# Side-chain swaps in a minibinder against uroporphyrinogen-III synthase

Target, uroporphyrinogen-III synthase from Pseudomonadota: MLELVPLKELAAAQRQHVLDLDCYQHVIFISSNAVRFGLECIEDYWPQLPSGINWYAIGDATARILEARGLSPLSPKEQISSEGLLALPELAQVAGQRVLIVKGTGGRKTLRETLHQREARVDELACYRRVCPEMASGSLAELLFRKAVDVVMISSGEGLHNMLTLLSDKESTNFRDIGLVVPSPRVAKLAQQAGFNDVVTAANASDAAMLQALQHWRAGD

Starting minibinder, 85 residues: GLEKYRQILEILRKLIAAIEFPRLKEAVRRFYRKYRRAYRAYERSGSEEDREEAEFLTELFHRWLRGFRGEFPELYEELMRVLAQ

The predicted pose of the binder on its target:
């Protein structure tokens, strides 16, 4: 699945949330992707993040990415969910405070609705989109060409299938030398059978293993 | 119209020169380059879209420097004078 979020193409309201970052008491990341894309959007503009913000991660994986960026997020220890976040003492009394939820488009509304019921002003920053298999024919090939993509990370066999569905047989041939980082030997075999010549297998599907495999692929250049 | 942006670029150059910490200095250099690109785009096109980007970055710089006004009070005051024009 491919996700693209150029900040300057965000709606005016989304851009305003980035500008207003120094007005939030709480910034909540609800997924690892929200950190990767959302924090990158914010840091593309702010030379240094404002002080005085409480940062939150929905769970350990999300927290580790924030910690690698030098933040000290609060996170639920046992319940990795919106309910777990809402149980944190720091979010119990938020009336009159401003909360920014960093997420993708769509998703469940429980976190926002409950914080609104607690009388917080809640904004959402959607710095990425999910791309479904219903993407228009030729759209993926155009993206790979225009962005000069040299490597794609495929986190599952379903992800590989979706990519192959979005590329015609001719397009798949045109991109056969693009690098693919895949999570298992089974997915690697499927990619090779589809005609891809430069496939690197990660130790597993975890973010750390996939990143390590990508770094190994880049070093072999 | 374009004189405000030129004055802000000069404030950014002074700020970069004043910063001692290498990581902060480089972060402000990246912002300076982004600001200069927006200014040049607006200078060439005159378009409302390019003006809006330059204004977005101007307001962001104002907010960021306001958070650091204790460390760069004279530069913050210079920025406020430029924005008041």
């Amino acid at each position: 699945m491919l996700e693209l979020v150029p900040l300057k193409e965000l709606a005016a309201a989304q851009r305003q949330h980035v500008l207003d970052l120094d007005c939030y008491q709480h910034v909540i990341f609800i997924s690892s992707n929200a950190v990767r894309f959302g924090l990158e959007c914010i840091e593309d503009y702010w030379p240094q993040l404002p002080s005085g913000i409480n940062w939150y991660a929905i769970g350990d994986a999300t927290a580790r990415i924030l910690e690698a960026r030098g933040l000290s997020p609060l996170s639920p220890k046992e319940q990795i969910s919106s309910e777990g976040l809402l149980a944190l003492p720091e979010l119990a009394q938020v009336a009159g405070q401003r909360v920014l939820i960093v997420k993708g488009t769509g998703g469940r509304k429980t976190l926002r609705e409950t914080l609104h019921q607690r009388e917080a002003r809640v904004d959402e920053l959607a710095c990425y989109r999910r791309v479904c298999p219903e993407m228009a024919s030729g759209s993926l090939a155009e993206l790979l060409f225009r962005k000069a993509v040299d490597v794609v990370m495929i986190s599952s066999g379903e992800g590989l299938h979706n990519m192959l569905t979005l590329l015609s047989d001719k397009e798949s041939t045109n991109f056969r030398d693009i690098g693919l980082v895949v999570p298992s030997p089974r997915v690697a075999k499927l990619a090779q059978q589809a005609g891809f010549n430069d496939v690197v297998t990660a130790a597993n599907a975890s973010d750390a293993a996939m990143l390590q495999a990508l770094q190994h692929w880049r070093a072999g250049d | 119209g374009l004189e405000k942006y030129r004055q802000i670029l000069e404030i950014l150059r002074k700020l970069i020169a004043a910063i001692e910490f290498p990581r902060l200095k480089e972060a402000v250099r990246r912002f300076y380059r982004k600001y200069r690109r927006a200014y040049r785009a607006y200078e060439r096109s005159g378009s409302e879209e390019d003006r809006e980007e330059a204004e977005f970055l101007t307001e962001l710089f104002h907010r960021w420097l306001r958070g650091f006004r204790g460390e760069f009070p004279e530069l913050y005051e210079e920025l406020m004078r430029v924005l008041a024009q």

The site on the target had a hydrophobic centre formed by Leu19, Tyr45, Trp46 and Pro47, the last two in a loop that continued into Gln48. Charged helical residues bordered it, including Arg15, Asp20 and Asp22 in one stretch and Glu43 and Asp44 in another. The binder faced this surface with its second and third helices. All structures and binding outcomes described here were computed, and none was measured.

## Round 1: L24F

Leu24, in binder helix 2, rested against the target's Gln48. Swapping it for phenylalanine was predicted to be tolerated, with no clear change in binding. The ring touched the same glutamine and found no further partner, which suggests that the extra bulk had little to do there. The starting design remained the running best.

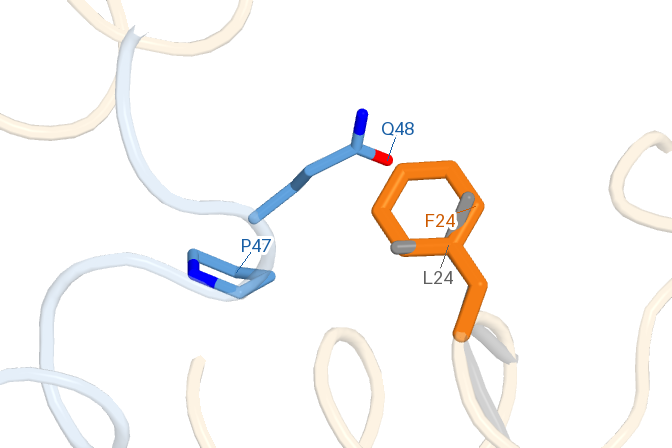
L24F beside target Pro47 and Gln48, with the old side chain in gray, the new one in orange and target residues in blue. Only one of the repeated predictions is pictured each time, with dashes for its possible hydrogen bonds; some don't hold up in repeat predictions, and the text doesn't count them.

## Round 2: R63S

Arg63, in binder helix 3, formed salt bridges with target Asp20 and Asp22, lay against Leu19 and Asp20, and hydrogen-bonded to the Leu19 backbone. Serine in its place was predicted to diminish binding sharply. The variant could not be placed reliably on the target, but a short, neutral side chain would presumably neither reach the two aspartates nor offset their charge.

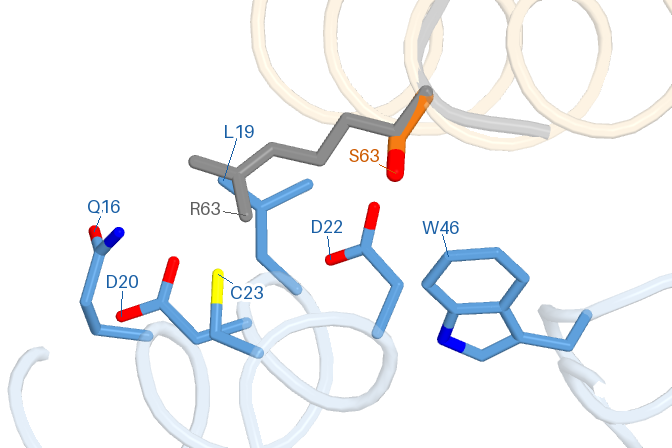
R63S overlaid on the earlier pose, near target Leu19, Asp20, Asp22 and Trp46.

## Round 3: E59N

The binder's Glu59, also in helix 3, leaned on target Leu19. The swap to asparagine was predicted to be damaging. Asn59 still met Leu19, while binder Leu24 lost its contact with target Gln48. Asparagine is shorter and less comfortable in a helix than glutamate, so it may have unsettled the way the binder sat.

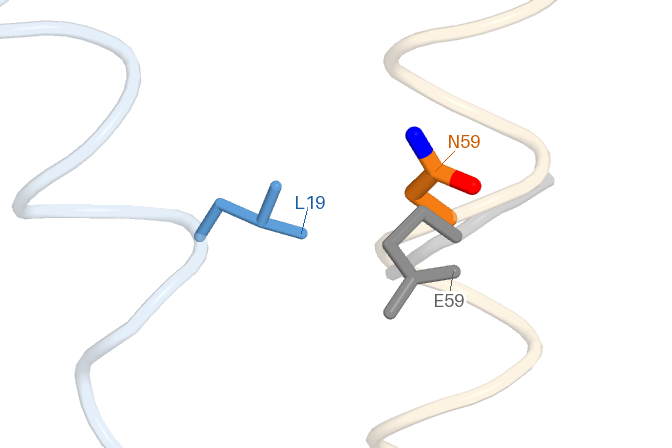
E59N next to target Leu19.

## Round 4: K34N

Lys34, in binder helix 2, lay along target Asp44 and Tyr45 and made a salt bridge with the aspartate. With asparagine there, predicted binding fell steeply, and no dependable pose emerged. Lysine offers a long aliphatic stem for an aromatic neighbour and a positive tip for an acidic one, and asparagine probably replaced neither.

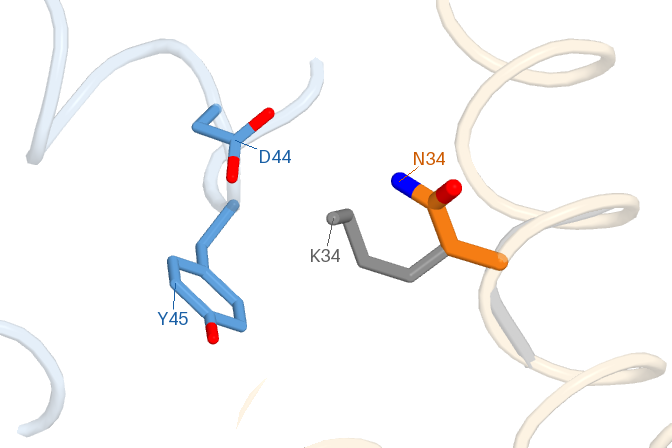
K34N overlaid on the earlier pose, with target Asp44 and Tyr45.

## Round 5: A27K

Ala27, in binder helix 2, touched target Pro47. Lysine at this position was predicted to boost binding, and A27K became part of the running best.

Lys27 kept the proline contact and added a salt bridge to target Glu43. Elsewhere, binder Val28, Phe31 and Arg63 gained contacts with target Pro47, Tyr45 and Trp46 respectively, while binder Leu24 eased away from Gln48. The likely benefit was reaching an acidic residue that alanine could not, along with closer seating on the hydrophobic centre.

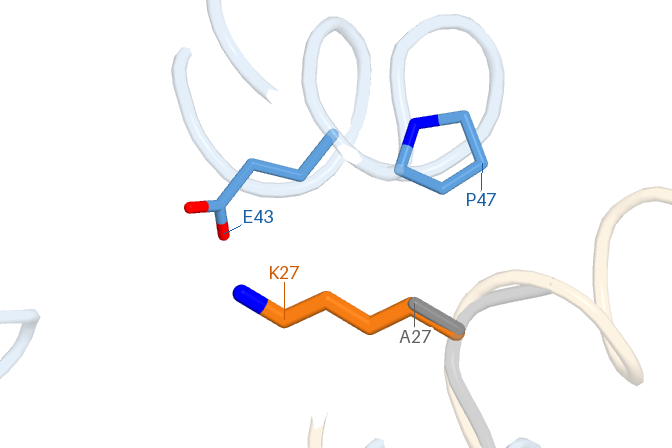
A27K with target Glu43 and Pro47.

## Round 6: R30W

Arg30, in binder helix 2, only grazed target Asp44, Gln215 and Ala219. Tryptophan was predicted to diminish binding relative to the running best. Trp30 hydrogen-bonded to both the side chain and backbone of Asp44, but binder Lys27 lost its salt bridge to Glu43, and binder Phe31 and Arg63 came away from target Tyr45 and Trp46. Accommodating the large ring seems to have cost more than its hydrogen bonds returned.

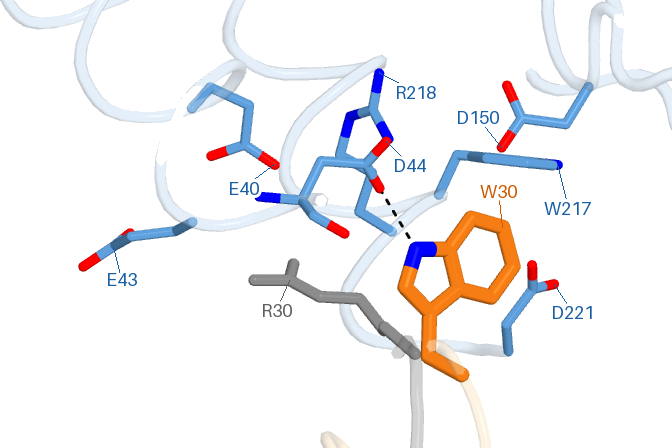
R30W among target residues including Glu40, Glu43, Asp44 and Arg218.

## Round 7: K27I

The binder's Lys27 paired with target Glu43 and rested on Pro47. Replacing it with isoleucine was predicted to be severely damaging, and left no trustworthy pose to inspect. Isoleucine cannot make the salt bridge, but neither could the original alanine, so its branched bulk close to the backbone may also have fitted poorly against the proline.

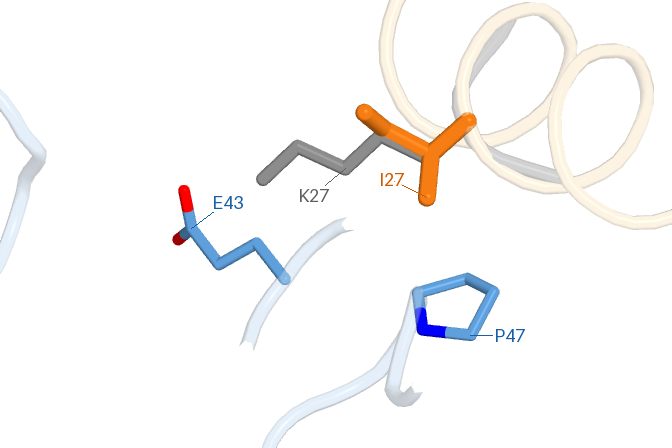
K27I overlaid on the earlier pose, beside target Glu43 and Pro47.

## Round 8: R63H

In the running best, binder Arg63 bridged target Asp20 and Asp22, touched Leu19 and Trp46, and hydrogen-bonded to the Leu19 backbone. A large loss of binding was predicted for histidine, and the binder's placement became uncertain. Histidine is shorter than arginine and mostly uncharged at neutral pH, so, like serine, it probably left the acidic pair unsatisfied.

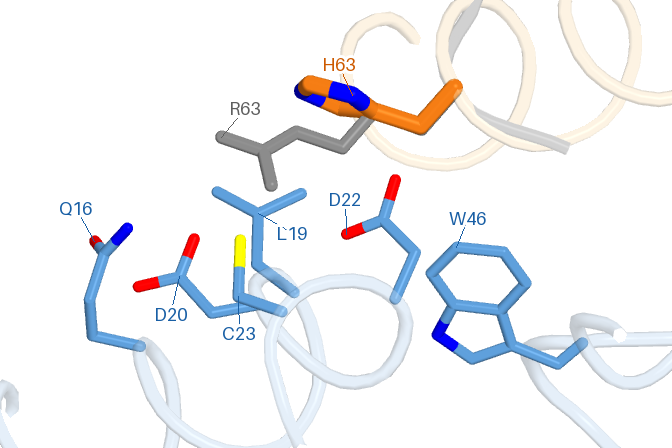
R63H overlaid on the earlier pose, with target Leu19, Asp20, Asp22 and Trp46.

## Round 9: R33Q

Arg33, in binder helix 2, made only glancing contact with target Ala219. Glutamine here was predicted to diminish binding. Gln33 had no consistent target partner, and two other packing contacts disappeared, those of binder Lys34 with target Asp44 and binder Phe56 with target Tyr45. Removing a positive charge near an acidic surface may have mattered, although the residue's own contacts did not explain the result.

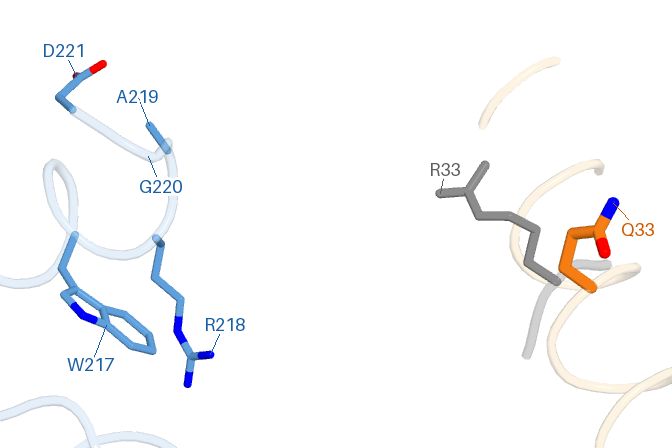
R33Q near the target's terminal stretch from Trp217 to Asp221.

## Round 10: F68N

Phe68, in binder helix 3, sat against target Gln48. The prediction for asparagine was a damaging one, and Asn68 scarcely reached the glutamine. Binder Leu24 regained contact with Gln48 and binder Arg63 packed against Asp20 and Asp22, but binder Lys27, Val28 and Phe31 lost their holds on target Glu43, Pro47 and Tyr45 respectively. A larger nonpolar side chain at position 68 may help keep both helices seated.

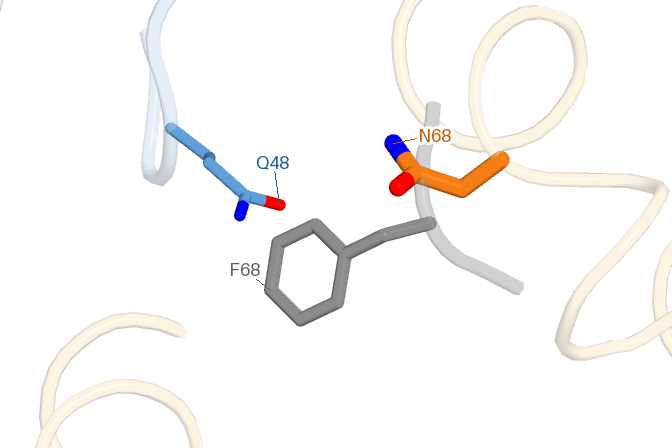
F68N beside target Gln48.

## Round 11: L24T

By this point the binder's Leu24 only brushed target Pro47 and Gln48. Threonine was predicted to diminish binding, and it made no lasting contact with the target. Since phenylalanine had been tolerated in the starting design, this edge position may need a reasonably large hydrophobic group, even where the contact looks light.

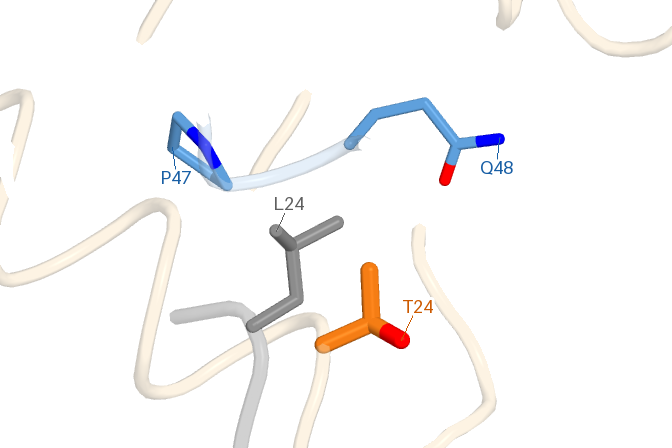
L24T with target Pro47 and Gln48.

## Round 12: L60E

Leu60, in binder helix 3, nestled among target Leu19, Tyr45 and Trp46. Swapping in glutamate was predicted to be highly damaging, with no reliable bound arrangement. This position faced the middle of the hydrophobic patch, where a carboxylate would probably have to shed water without gaining a positive partner.

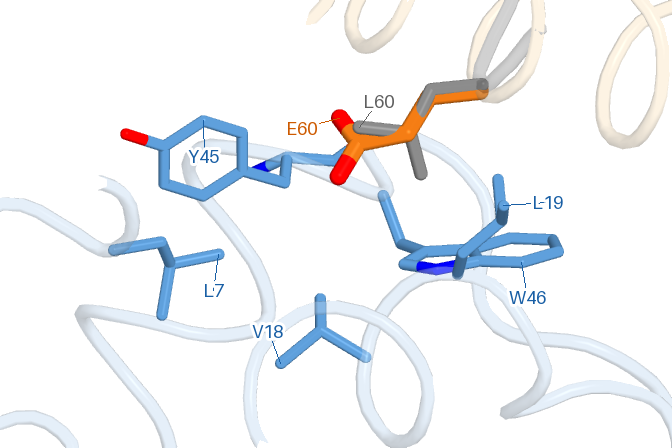
L60E overlaid on the earlier pose, amid target Val18, Leu19, Tyr45 and Trp46.

## Round 13: R63K

Binder Arg63 still spanned target Asp20 and Asp22, with contacts to Leu19 and Trp46. Lysine was predicted to be advantageous, so R63K joined A27K in the running best.

Lys63 retained both salt bridges, the hydrogen bond to the Leu19 backbone and the contacts with Leu19 and Trp46, and it also packed against Asp22. Together with serine and histidine, this points to a need for a long, positively charged side chain. Lysine's slimmer tip may simply have fitted the space better than arginine's.

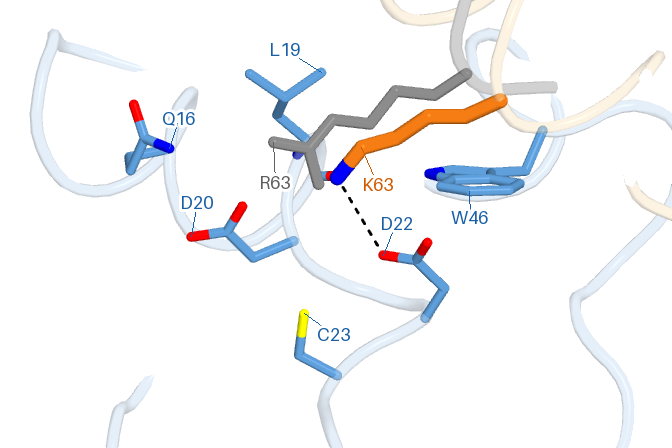
R63K with target Leu19, Asp20, Desp22 and Trp46.

## Round 14: F68M

The ring of binder Phe68 lay against target Gln48. Methionine in its place was predicted to boost binding, and F68M was carried forward with the two lysines. Met68 touched the same glutamine, so the contacts alone did not account for the gain. A flexible nonpolar chain may follow the loop more closely than a rigid ring, while keeping the reach that asparagine lacked.

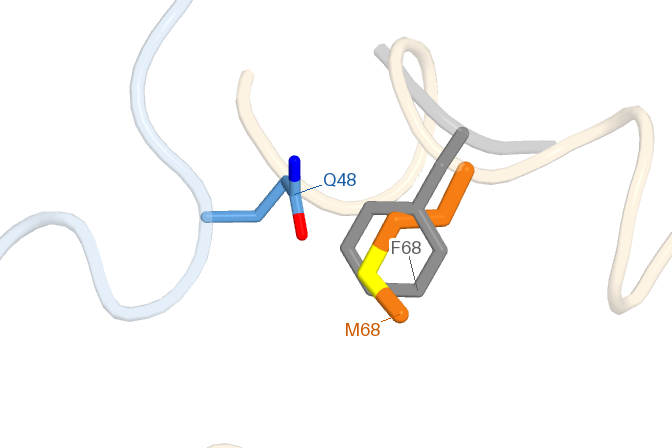
F68M beside target Gln48.

## Round 15: E59L

Binder Glu59 continued to lean on target Leu19. Leucine left predicted binding about where it was, and the running best kept its glutamate. Leu59 made the same contact, so the negative charge appeared dispensable. Glutamate and leucine both favor helices, which could explain why either served where asparagine had not.

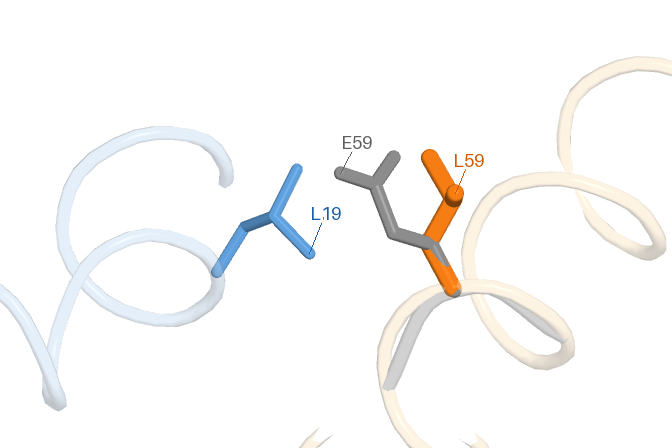
E59L next to target Leu19.

## Round 16: W64Q

Trp64, in binder helix 3, covered target Trp46 and Pro47 and hydrogen-bonded to the Tyr45 backbone. Glutamine was predicted to diminish binding greatly.

Gln64 still touched Trp46 and Pro47, added a contact with Gln48, and hydrogen-bonded to the Gln48 backbone instead. Binder Leu24 also settled against Gln48. Touching more residues need not mean a better fit, and the small amide probably could not replace the broad nonpolar face of the indole.

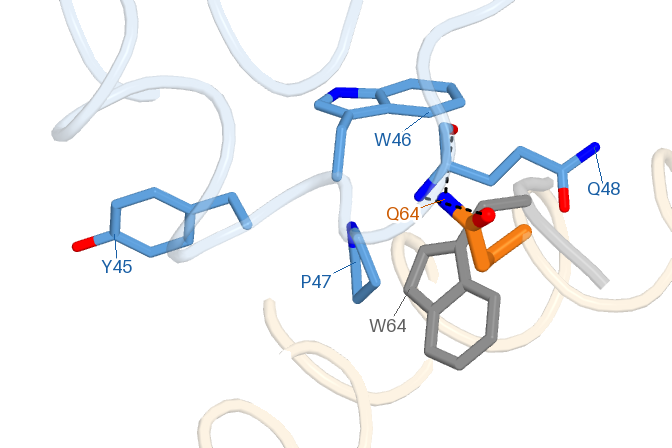
W64Q with target Tyr45, Trp46, Pro47 and Gln48.

## Round 17: R23W

Arg23, in binder helix 2, skimmed target Ala68 and Arg69. Tryptophan was predicted to be tolerated but brought no advantage, and it was not kept. Trp23 found no steady partner, while binder Lys34 came close to the like-charged target Arg218. Position 23 probably lay too far out for a large ring to contribute.

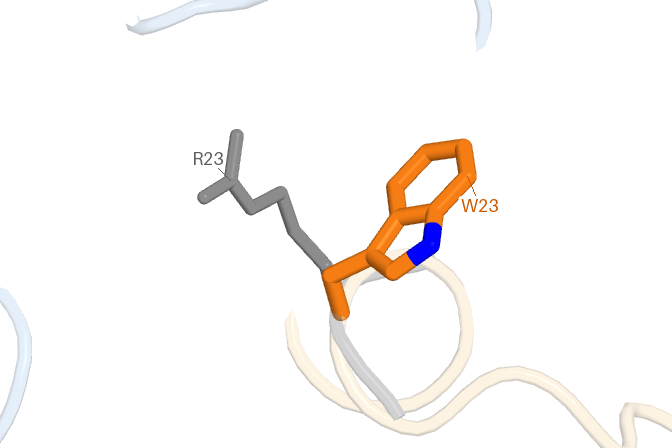
R23W, with no target residue near enough to be drawn.

## The overall best design: A27K/R63K/F68M

Final sequence: GLEKYRQILEILRKLIAAIEFPRLKEKVRRFYRKYRRAYRAYERSGSEEDREEAEFLTELFHKWLRGMRGEFPELYEELMRVLAQ

This design was predicted to bind far better than the start, and its interface was modelled with confidence. Binder helix 2 ran along target Glu43 to Pro47, with Arg30 now supplying the salt bridge to Asp44 and Lys34 resting on Tyr45. Binder helix 3 stretched from target Arg15, across Leu19 and the two nearby aspartates, to the loop at Gln48.

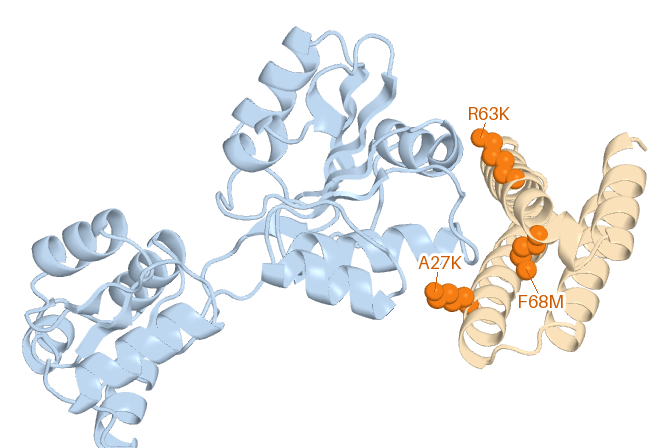
The final complex, with the target in pale blue, the binder in pale orange and the A27K/R63K/F68M side chains as orange spheres.

## What this target wants from a binder

The predictions favored a hydrophobic core over target Leu19, Tyr45, Trp46 and Pro47, carried by leucine at binder position 60 and tryptophan at 64. Binder Val28, Phe31, Phe56 and Leu57 also covered this patch, though they were not varied. Along the target's loop, sizeable nonpolar side chains were preferred, with leucine or phenylalanine at binder position 24 and methionine at 68.

Around that core, the predictions favored long, positive side chains on the binder: lysine at 63 for target Asp20 and Asp22, lysine at 27 for Glu43, and retention of Arg30, Arg33 and Lys34 in the helix facing Asp44. Binder Glu53 paired with target Arg15, but its contribution was untested.

The swaps to avoid, by these predictions, were a charge in the hydrophobic centre, small polar replacements for packing residues, and shorter or neutral replacements for the basic ones. Extra hydrophobicity at binder positions 23 and 59 was tolerated but offered no predicted gain.